# Interface mutations in a minibinder against a bacterial response regulator

The target is a bacterial DNA-binding response regulator.

Target sequence: MTPIRVVLVDDHRVVTQSLKAWLESFPDIRVVGVAANGESAIDRIVEWSPDVVLQDLLMPGGIDGIETTKRIRQLCPSTRVIALTASIDEPRMTGVLRAGASGYVRKNAEPEALVDAVRAVAKGRTVIDPAAARALAEATDTPSESLTPREIDVLRLLALGQSNRDIAAALGVGEETIKTHVSRVLAKLHVDNRAQAIVEALRRRLVSVDEL

Starting binder sequence: SMTLKDVFEKLVDAGPNTIQEAVDFLNGEIPKADGKLAGELREVIRKLKASPATTAGEVEFVIFELYIDLVILR

Predicted starting complex, target first:
């Protein structure tokens, strides 16, 4: 089995060196690139073609982590981005998830949490730190839009971080049917991607933090 | 002058495989440090000694956590 190919983007050399050493202590993970800023990550991302990018949100100078996420997703649509943060920042979290990140994880989470997030995101799941998800739910009074019962079923499974394949299996339908339902859910929520749908579902209280 | 960030950079370059190797490295830096930095290094040593880390990978993760807590967040 091919290891998960990871790129680290962080301007702190201690962070990239120590995380690389930690991650590569697991046989299913390999760090294939390290970049000190978003611009150099973008320059090399096609060459690296990683499965997962672990990206710090707060890098001085150059383009920020939200813009870096957008550019990586445009250049390498199969590459998944996990935003790493030293502290929860609700506006930046919302921004990076809307930019297409598949994960938002604290740097100071438990040792296994980062490894588990890399593995889950590589399989097409979305991972949001529980404290961050709670902050989103508490911040909003957005009115709900009318979703059909099936669309609510799909949205709840999306919010649990399930991939389209997982959702299809859970609902007993084909993946193409789930792609269609996901598209319709995105349209009704007025969002462009599944991470944004999760944010909007929490903000509009269409799903409960307790279900996550 | 030498900062806690500078010492952490030297520490990861040294590549310690055990908690004791990391502690030994930092003890070697204390005589070179001013009073403030020496105090900070003793705090790092205390936290390293409290860690249950047993593998080289776990030691690297502890270094990462301490850097986040003591350099980035402080």
């Amino acid at each position: 089995m091919t290891p998960i190919r990871v790129v680290l983007v962080d301007d702190h050399r201690v962070v990239t060196q120590s995380l690389k050493a930690w991650l590569e202590s697991f046989p299913d993970i390999r760090v294939v690139g390290v970049a000190a800023n978003g611009e150099s990550a973008i320059d090399r991302i096609v060459e690296w073609s990683p499965d997962v990018v672990l990206q710090d949100l707060l890098m001085p100078g150059g383009i920020d982590g939200i813009e870096t996420t957008k550019r990586i997703r445009q250049l390498c649509p199969s590459t998944r981005v996990i935003a790493l943060t030293a502290s929860i920042d609700e506006p930046r979290m919302t921004g990076v998830l809307r930019a297409g990140a598949s994960g938002y994880v604290r740097k100071n989470a438990e040792p296994e949490a980062l490894v588990d997030a890399v593995r889950a995101v590589a399989k097409g799941r979305t991972v949001i730190d529980p404290a961050a998800a709670r902050a989103l739910a508490e911040a909003t009074d957005t009115p709900s839009e009318s979703l059909t019962p099936r669309e609510i079923d799909v949205l709840r499974l999306l919010a649990l971080g399930q991939s389209n394949r997982d959702i299809a299996a859970a609902l007993g339908v084909g993946e193409e049917t789930i792609k269609t339902h996901v598209s319709r859910v995105l349209a009704k929520l007025h969002v462009d991607n599944r991470a944004q749908a999760i944010v909007e579902a929490l903000r509009r209280r269409l799903v409960s933090v307790d279900e996550l | 002058s030498m900062t806690l960030k500078d010492v952490f950079e030297k520490l990861v370059d040294a590549g310690p495989n055990t908690i004791q190797e990391a502690v030994d490295f930092l003890n070697g830096e204390i005589p070179k440090a001013d009073g403030k930095l020496a105090g900070e290094l003793r705090e790092v040593i205390r936290k390293l000694k409290a860690s249950p880390a047993t593998t080289a990978g776990e030691v690297e993760f502890v270094i990462f956590e301490l850097y986040i807590d003591l350099v980035i967040l402080r």

All structures and binding effects described here are computed predictions, not measurements.

## Binder helix 4 along target W22 and K107

The first mutant carries G57Q, at a glycine in binder helix 4 that only grazes target A21, W22 and S25. The model says G57Q weakens the interface, so the starting sequence remains the working design. The glutamine rests against target W22 and binder F64 gains contact with target S18, but binder E60 loses its packing against target S18 and A21. A long side chain here probably shifts how the helix sits, at the expense of its neighbor.

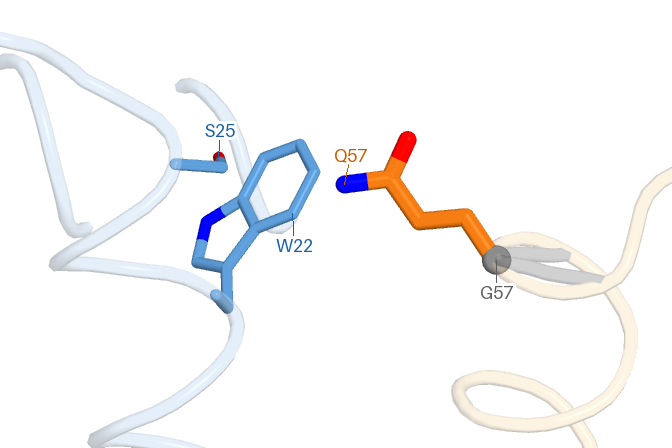
G57Q with the old binder laid onto the new pose, showing the old residue in gray, the new one in orange and target W22 and S25 in blue. Throughout, dashed lines are the polar contacts of just the one model drawn; some don't hold up in repeat predictions, and the text doesn't count them.

F64Y adds a hydroxyl to a helix 4 ring that lies against target V15, L19 and K107. The mutation appears to improve predicted binding, and it enters the working design. Y64 keeps those contacts and forms a hydrogen bond to the backbone of target K107. The gain likely comes from anchoring the ring to a polar group in the target loop without giving up any hydrophobic packing.

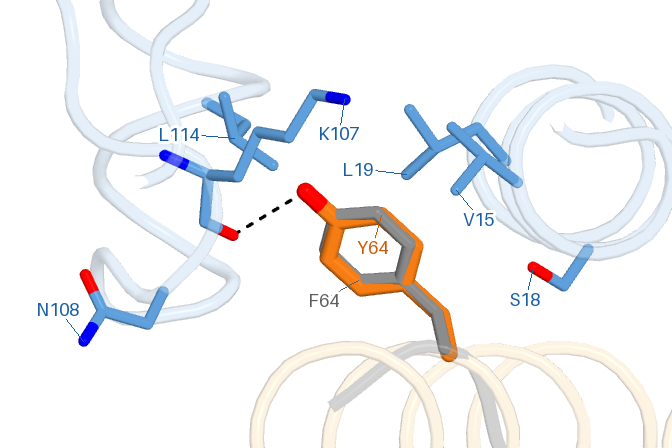
F64Y among target V15, S18, L19, K107, N108 and L114.

One helical turn along, I68V shortens a binder side chain that touches target K107. In the presence of I68V, modelled binding appears enhanced, and the working design now carries both F64Y and I68V. The valine still touches target K107, so the contacts do not explain the gain. The smaller branched side chain may simply fit more easily against the loop.

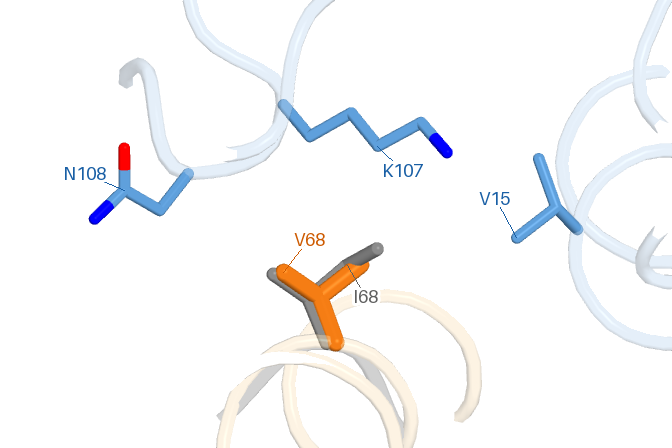
I68V beside target V15, K107 and N108.

## The patch around target H12 and R13

Y67I replaces a helix 4 tyrosine that hydrogen-bonds to target H12 and nestles against target H12, V14 and V15. The model says this mutation greatly weakens the interface, and Y67 is retained. No reliable bound arrangement emerges, so the contacts of the isoleucine are unknown. Its side chain is hydrophobic but has neither a flat ring nor a hydroxyl, and this patch may need both.

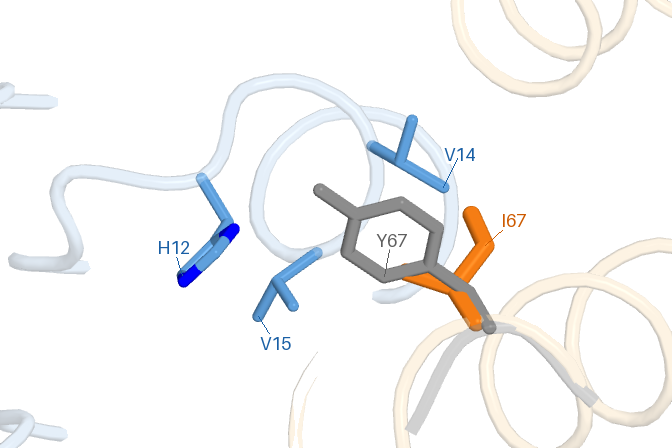
Y67I laid onto the working design's pose, with target H12, V14 and V15.

In binder helix 1, E9R reverses the charge of a glutamate that forms a salt bridge with target R13 and lies against target R13 and V14. E9R appears to impair predicted binding severely and is not carried forward. The mutant cannot be placed on the target with confidence. A likely cause is the loss of the salt bridge, perhaps compounded by repulsion between the new arginine and target R13.

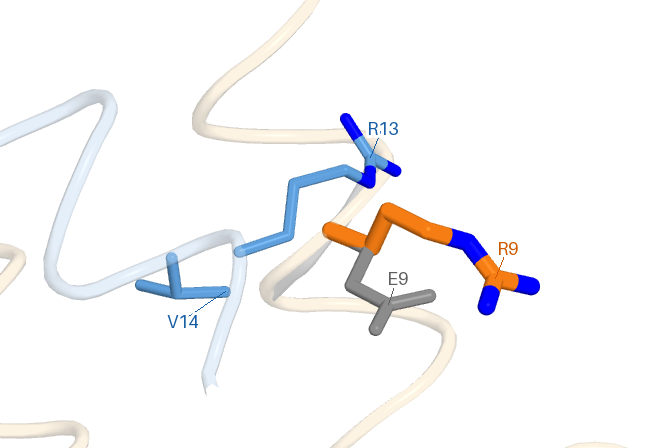
E9R laid onto the working design's pose, with target R13 and V14.

Y67R puts a long, positively charged side chain in place of the binder tyrosine that bonds to target H12 and covers target V14 and V15. In its presence, computed binding appears sharply diminished, and the working design is unchanged. The prediction does not settle on a trustworthy complex. Arginine can donate hydrogen bonds, but a flexible, charged group is probably a poor substitute for an aromatic ring against the target's valines.

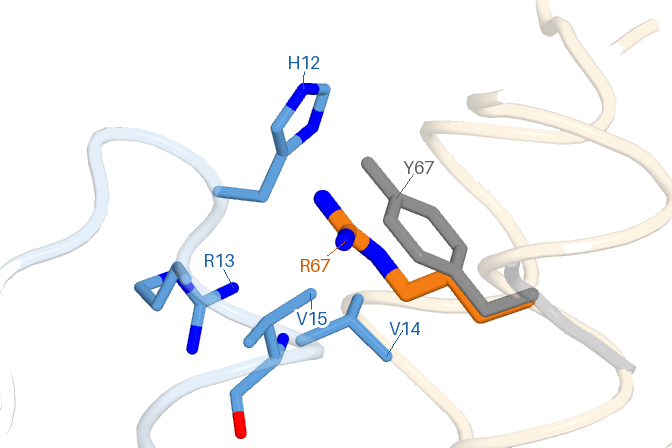
Y67R superimposed on the working design's pose, with target H12, R13, V14 and V15.

D13A removes a helix 1 carboxylate that makes a salt bridge with target R13 and a hydrogen bond to target Q17. According to the model, D13A weakens the interface by a large margin, so D13 stays. The alanine makes only glancing contact with target Q17, and binder E9 also loses its packing against target R13. This suggests that the aspartate both supplies its own polar contacts and helps hold the target arginine against the neighboring binder glutamate.

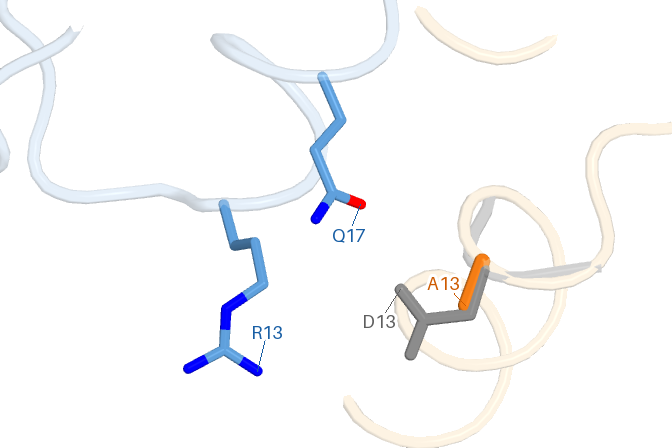
D13A opposite target R13 and Q17.

## Aromatic side chains beside target L19

F61Y adds a hydroxyl to a helix 4 phenylalanine that, in the working design, sits among target L19, W22, P111 and L114. The mutation appears to impair modelled binding and is set aside. Y61 gains a hydrogen bond to the backbone of target A109 and still meets target L19, W22 and P111. However, it no longer reaches target L114, and binder F8 loses its packing against target V14.

Accommodating the hydroxyl in this largely nonpolar site probably displaces the binder enough to outweigh the new bond. The same substitution is favored at binder position 64, where the hydrogen bond comes with no loss of packing.

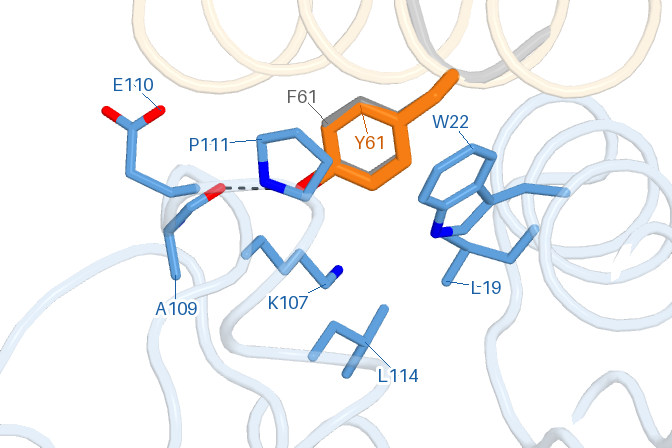
F61Y among target L19, W22, A109, P111 and L114.

Y64D exchanges the binder tyrosine that contacts target V15, L19 and K107, and bonds to the K107 backbone, for a short acidic residue. With Y64D present, predicted binding appears greatly diminished, and the working design keeps Y64. The model finds no dependable placement for this mutant. Although target K107 offers a positive charge nearby, aspartate probably cannot replace the hydrophobic surface that either phenylalanine or tyrosine presents to target V15 and L19.

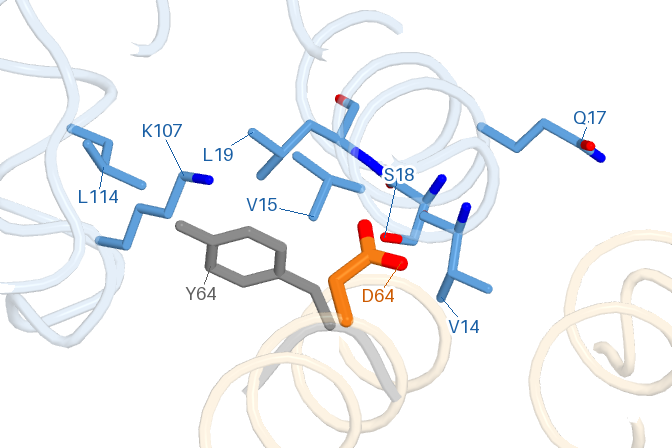
Y64D laid onto the working design's pose, with target residues including V15, S18, L19 and K107.

## Positions surrounding target V14

V12Y enlarges a compact helix 1 side chain that rests on target V14 and Q17. The model says V12Y weakens the interface substantially, and the valine is retained. The tyrosine keeps both contacts, reaches target S18 and hydrogen-bonds to its backbone, while binder Y64 also gains contact with that serine. Meanwhile, binder F8 and E9 lose their packing against target V14, and binder D13 loses its hydrogen bond to target Q17. The bulky ring seems to pry helix 1 out of position, making local contacts at a greater cost to its neighbors.

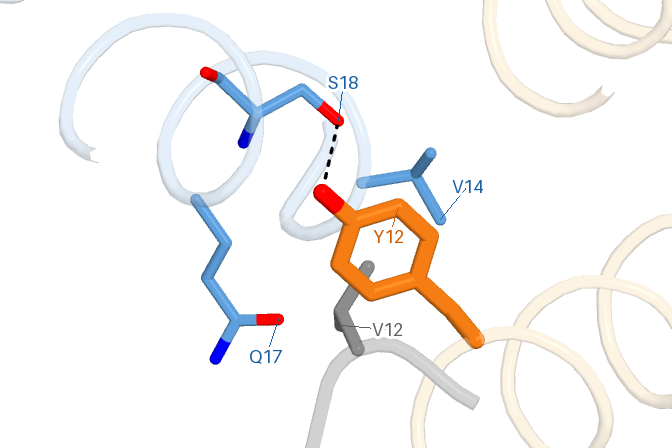
V12Y beside target V14, Q17 and S18.

E9M substitutes an uncharged side chain of similar length for the binder glutamate that pairs with target R13 and touches target V14. E9M appears to impair computed binding strongly, so E9 remains. The bound position is too uncertain for contacts to be assigned. Methionine carries no charge to repel the arginine, which suggests that losing the carboxylate is damaging in itself and that repulsion is not needed to explain E9R.

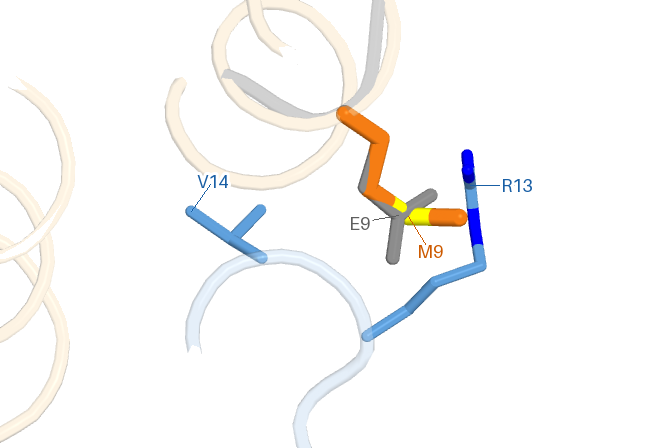
E9M superimposed on the working design's pose, with target R13 and V14.

E9Y places an aromatic ring with a polar tip at the same binder position, where the glutamate meets target R13 and V14. In the presence of E9Y, predicted binding appears much diminished, and the mutation is dropped. This mutant also lacks a credible docked structure. Positive, aliphatic and aromatic replacements all fare far worse than glutamate, and the simplest inference is that each misses the salt bridge to target R13.

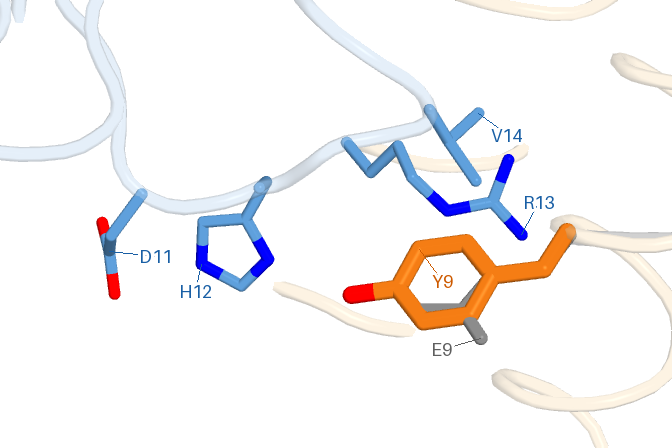
E9Y laid onto the working design's pose, with target D11, H12, R13 and V14.

Y67F removes only the hydroxyl from the binder tyrosine that hydrogen-bonds to target H12 and lies over target H12, V14 and V15. The model says Y67F greatly weakens the interface, and Y67 stays in the working design. The phenylalanine preserves the ring's packing against the same residues, but the hydrogen bond is gone. Taken with Y67I and Y67R, this points to a need for a hydroxyl held toward target H12 by a rigid ring.

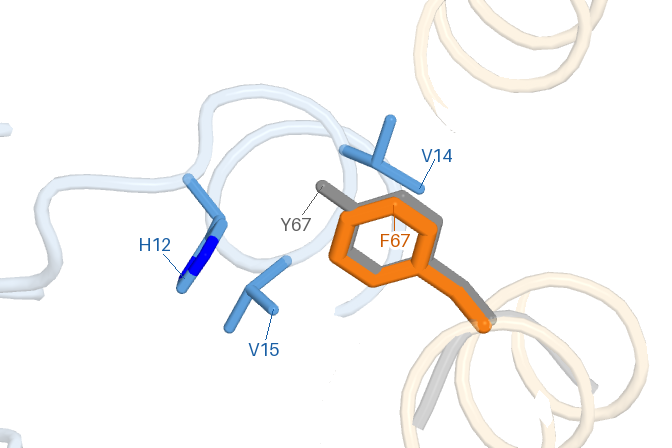
Y67F against target H12, V14 and V15.

F8L swaps the helix 1 phenylalanine that leans on target V14 for a smaller hydrophobic residue. It appears to impair predicted binding and is not adopted. The leucine scarcely reaches target V14, while elsewhere binder E60 gains a hydrogen bond to target S18. That bond apparently does not compensate for the reduced cover over the target valine, so reach seems to matter here as well as hydrophobicity.

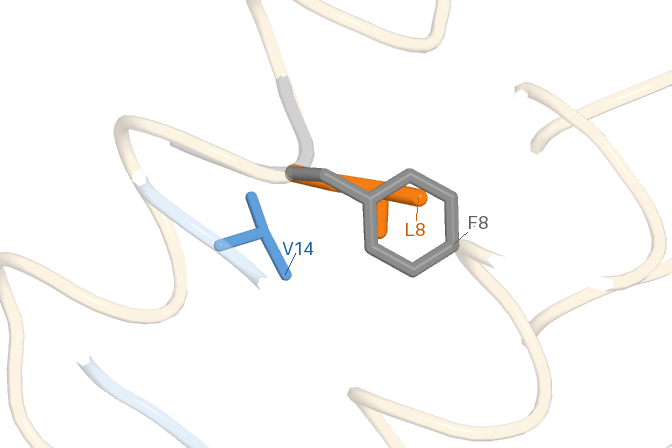
F8L next to target V14.

## The surface at target S18 and A21

E60F replaces a helix 4 glutamate that lies against target S18 and A21 without forming a salt bridge. In the presence of E60F, modelled binding appears enhanced, and the mutation joins the working design. F60 touches the same target residues, so the difference probably lies in the character of the contact. Small serine and alanine side chains leave a shallow surface that a ring can cover, without the cost of stripping water from an unpaired carboxylate.

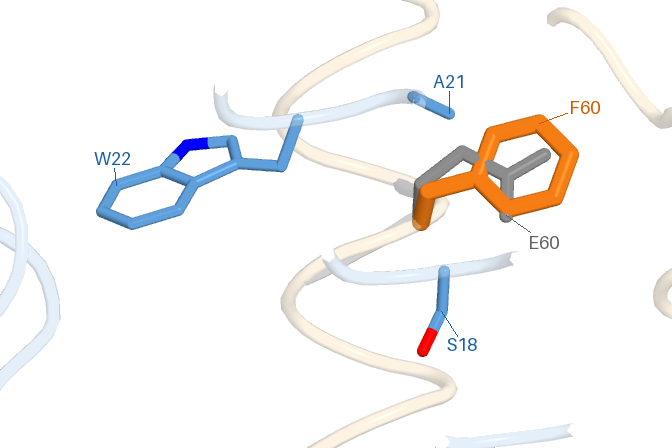
E60F beside target S18, A21 and W22.

## The interface as a whole

The best design in the series combines E60F, F64Y and I68V. It is predicted to bind far better than the starting design, and its interface is modelled with confidence.

Final binder sequence: SMTLKDVFEKLVDAGPNTIQEAVDFLNGEIPKADGKLAGELREVIRKLKASPATTAGEVFFVIYELYVDLVILR

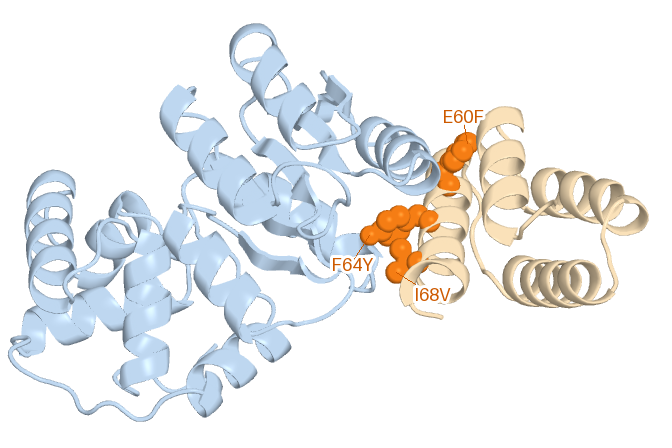
The whole final complex, with the target in pale blue, the binder in pale orange and the side chains that differ from the start as orange spheres.

The predictions favor a binder that meets this target with an acidic helix 1 and a largely aromatic face on helix 4. On helix 1, E9 and D13 form salt bridges with target R13, and D13 also bonds to target Q17. Beside them, a large ring at binder position 8 and a compact valine at position 12 cover target V14.

On helix 4, tyrosine is favored at position 67, where it bonds to target H12, and at position 64, where it bonds to the backbone of target K107. Phenylalanine is favored at position 61, against target L19, W22 and P111, and at position 60, over target S18 and A21. Smaller residues are preferred at positions 57 and 68, with glycine ahead of glutamine and valine ahead of isoleucine. Binder I72 and L73 touch target H12 and A86, respectively, but no mutant tests them.

The changes to avoid, on these predictions, are removing either acid facing target R13, taking the hydroxyl from binder Y67, replacing the rings at binder positions 8, 64 or 67, and adding bulk at positions 12 or 57. A new hydrogen bond is favored when the surrounding packing survives, as with F64Y, and disfavored when it displaces existing contacts, as with F61Y and V12Y.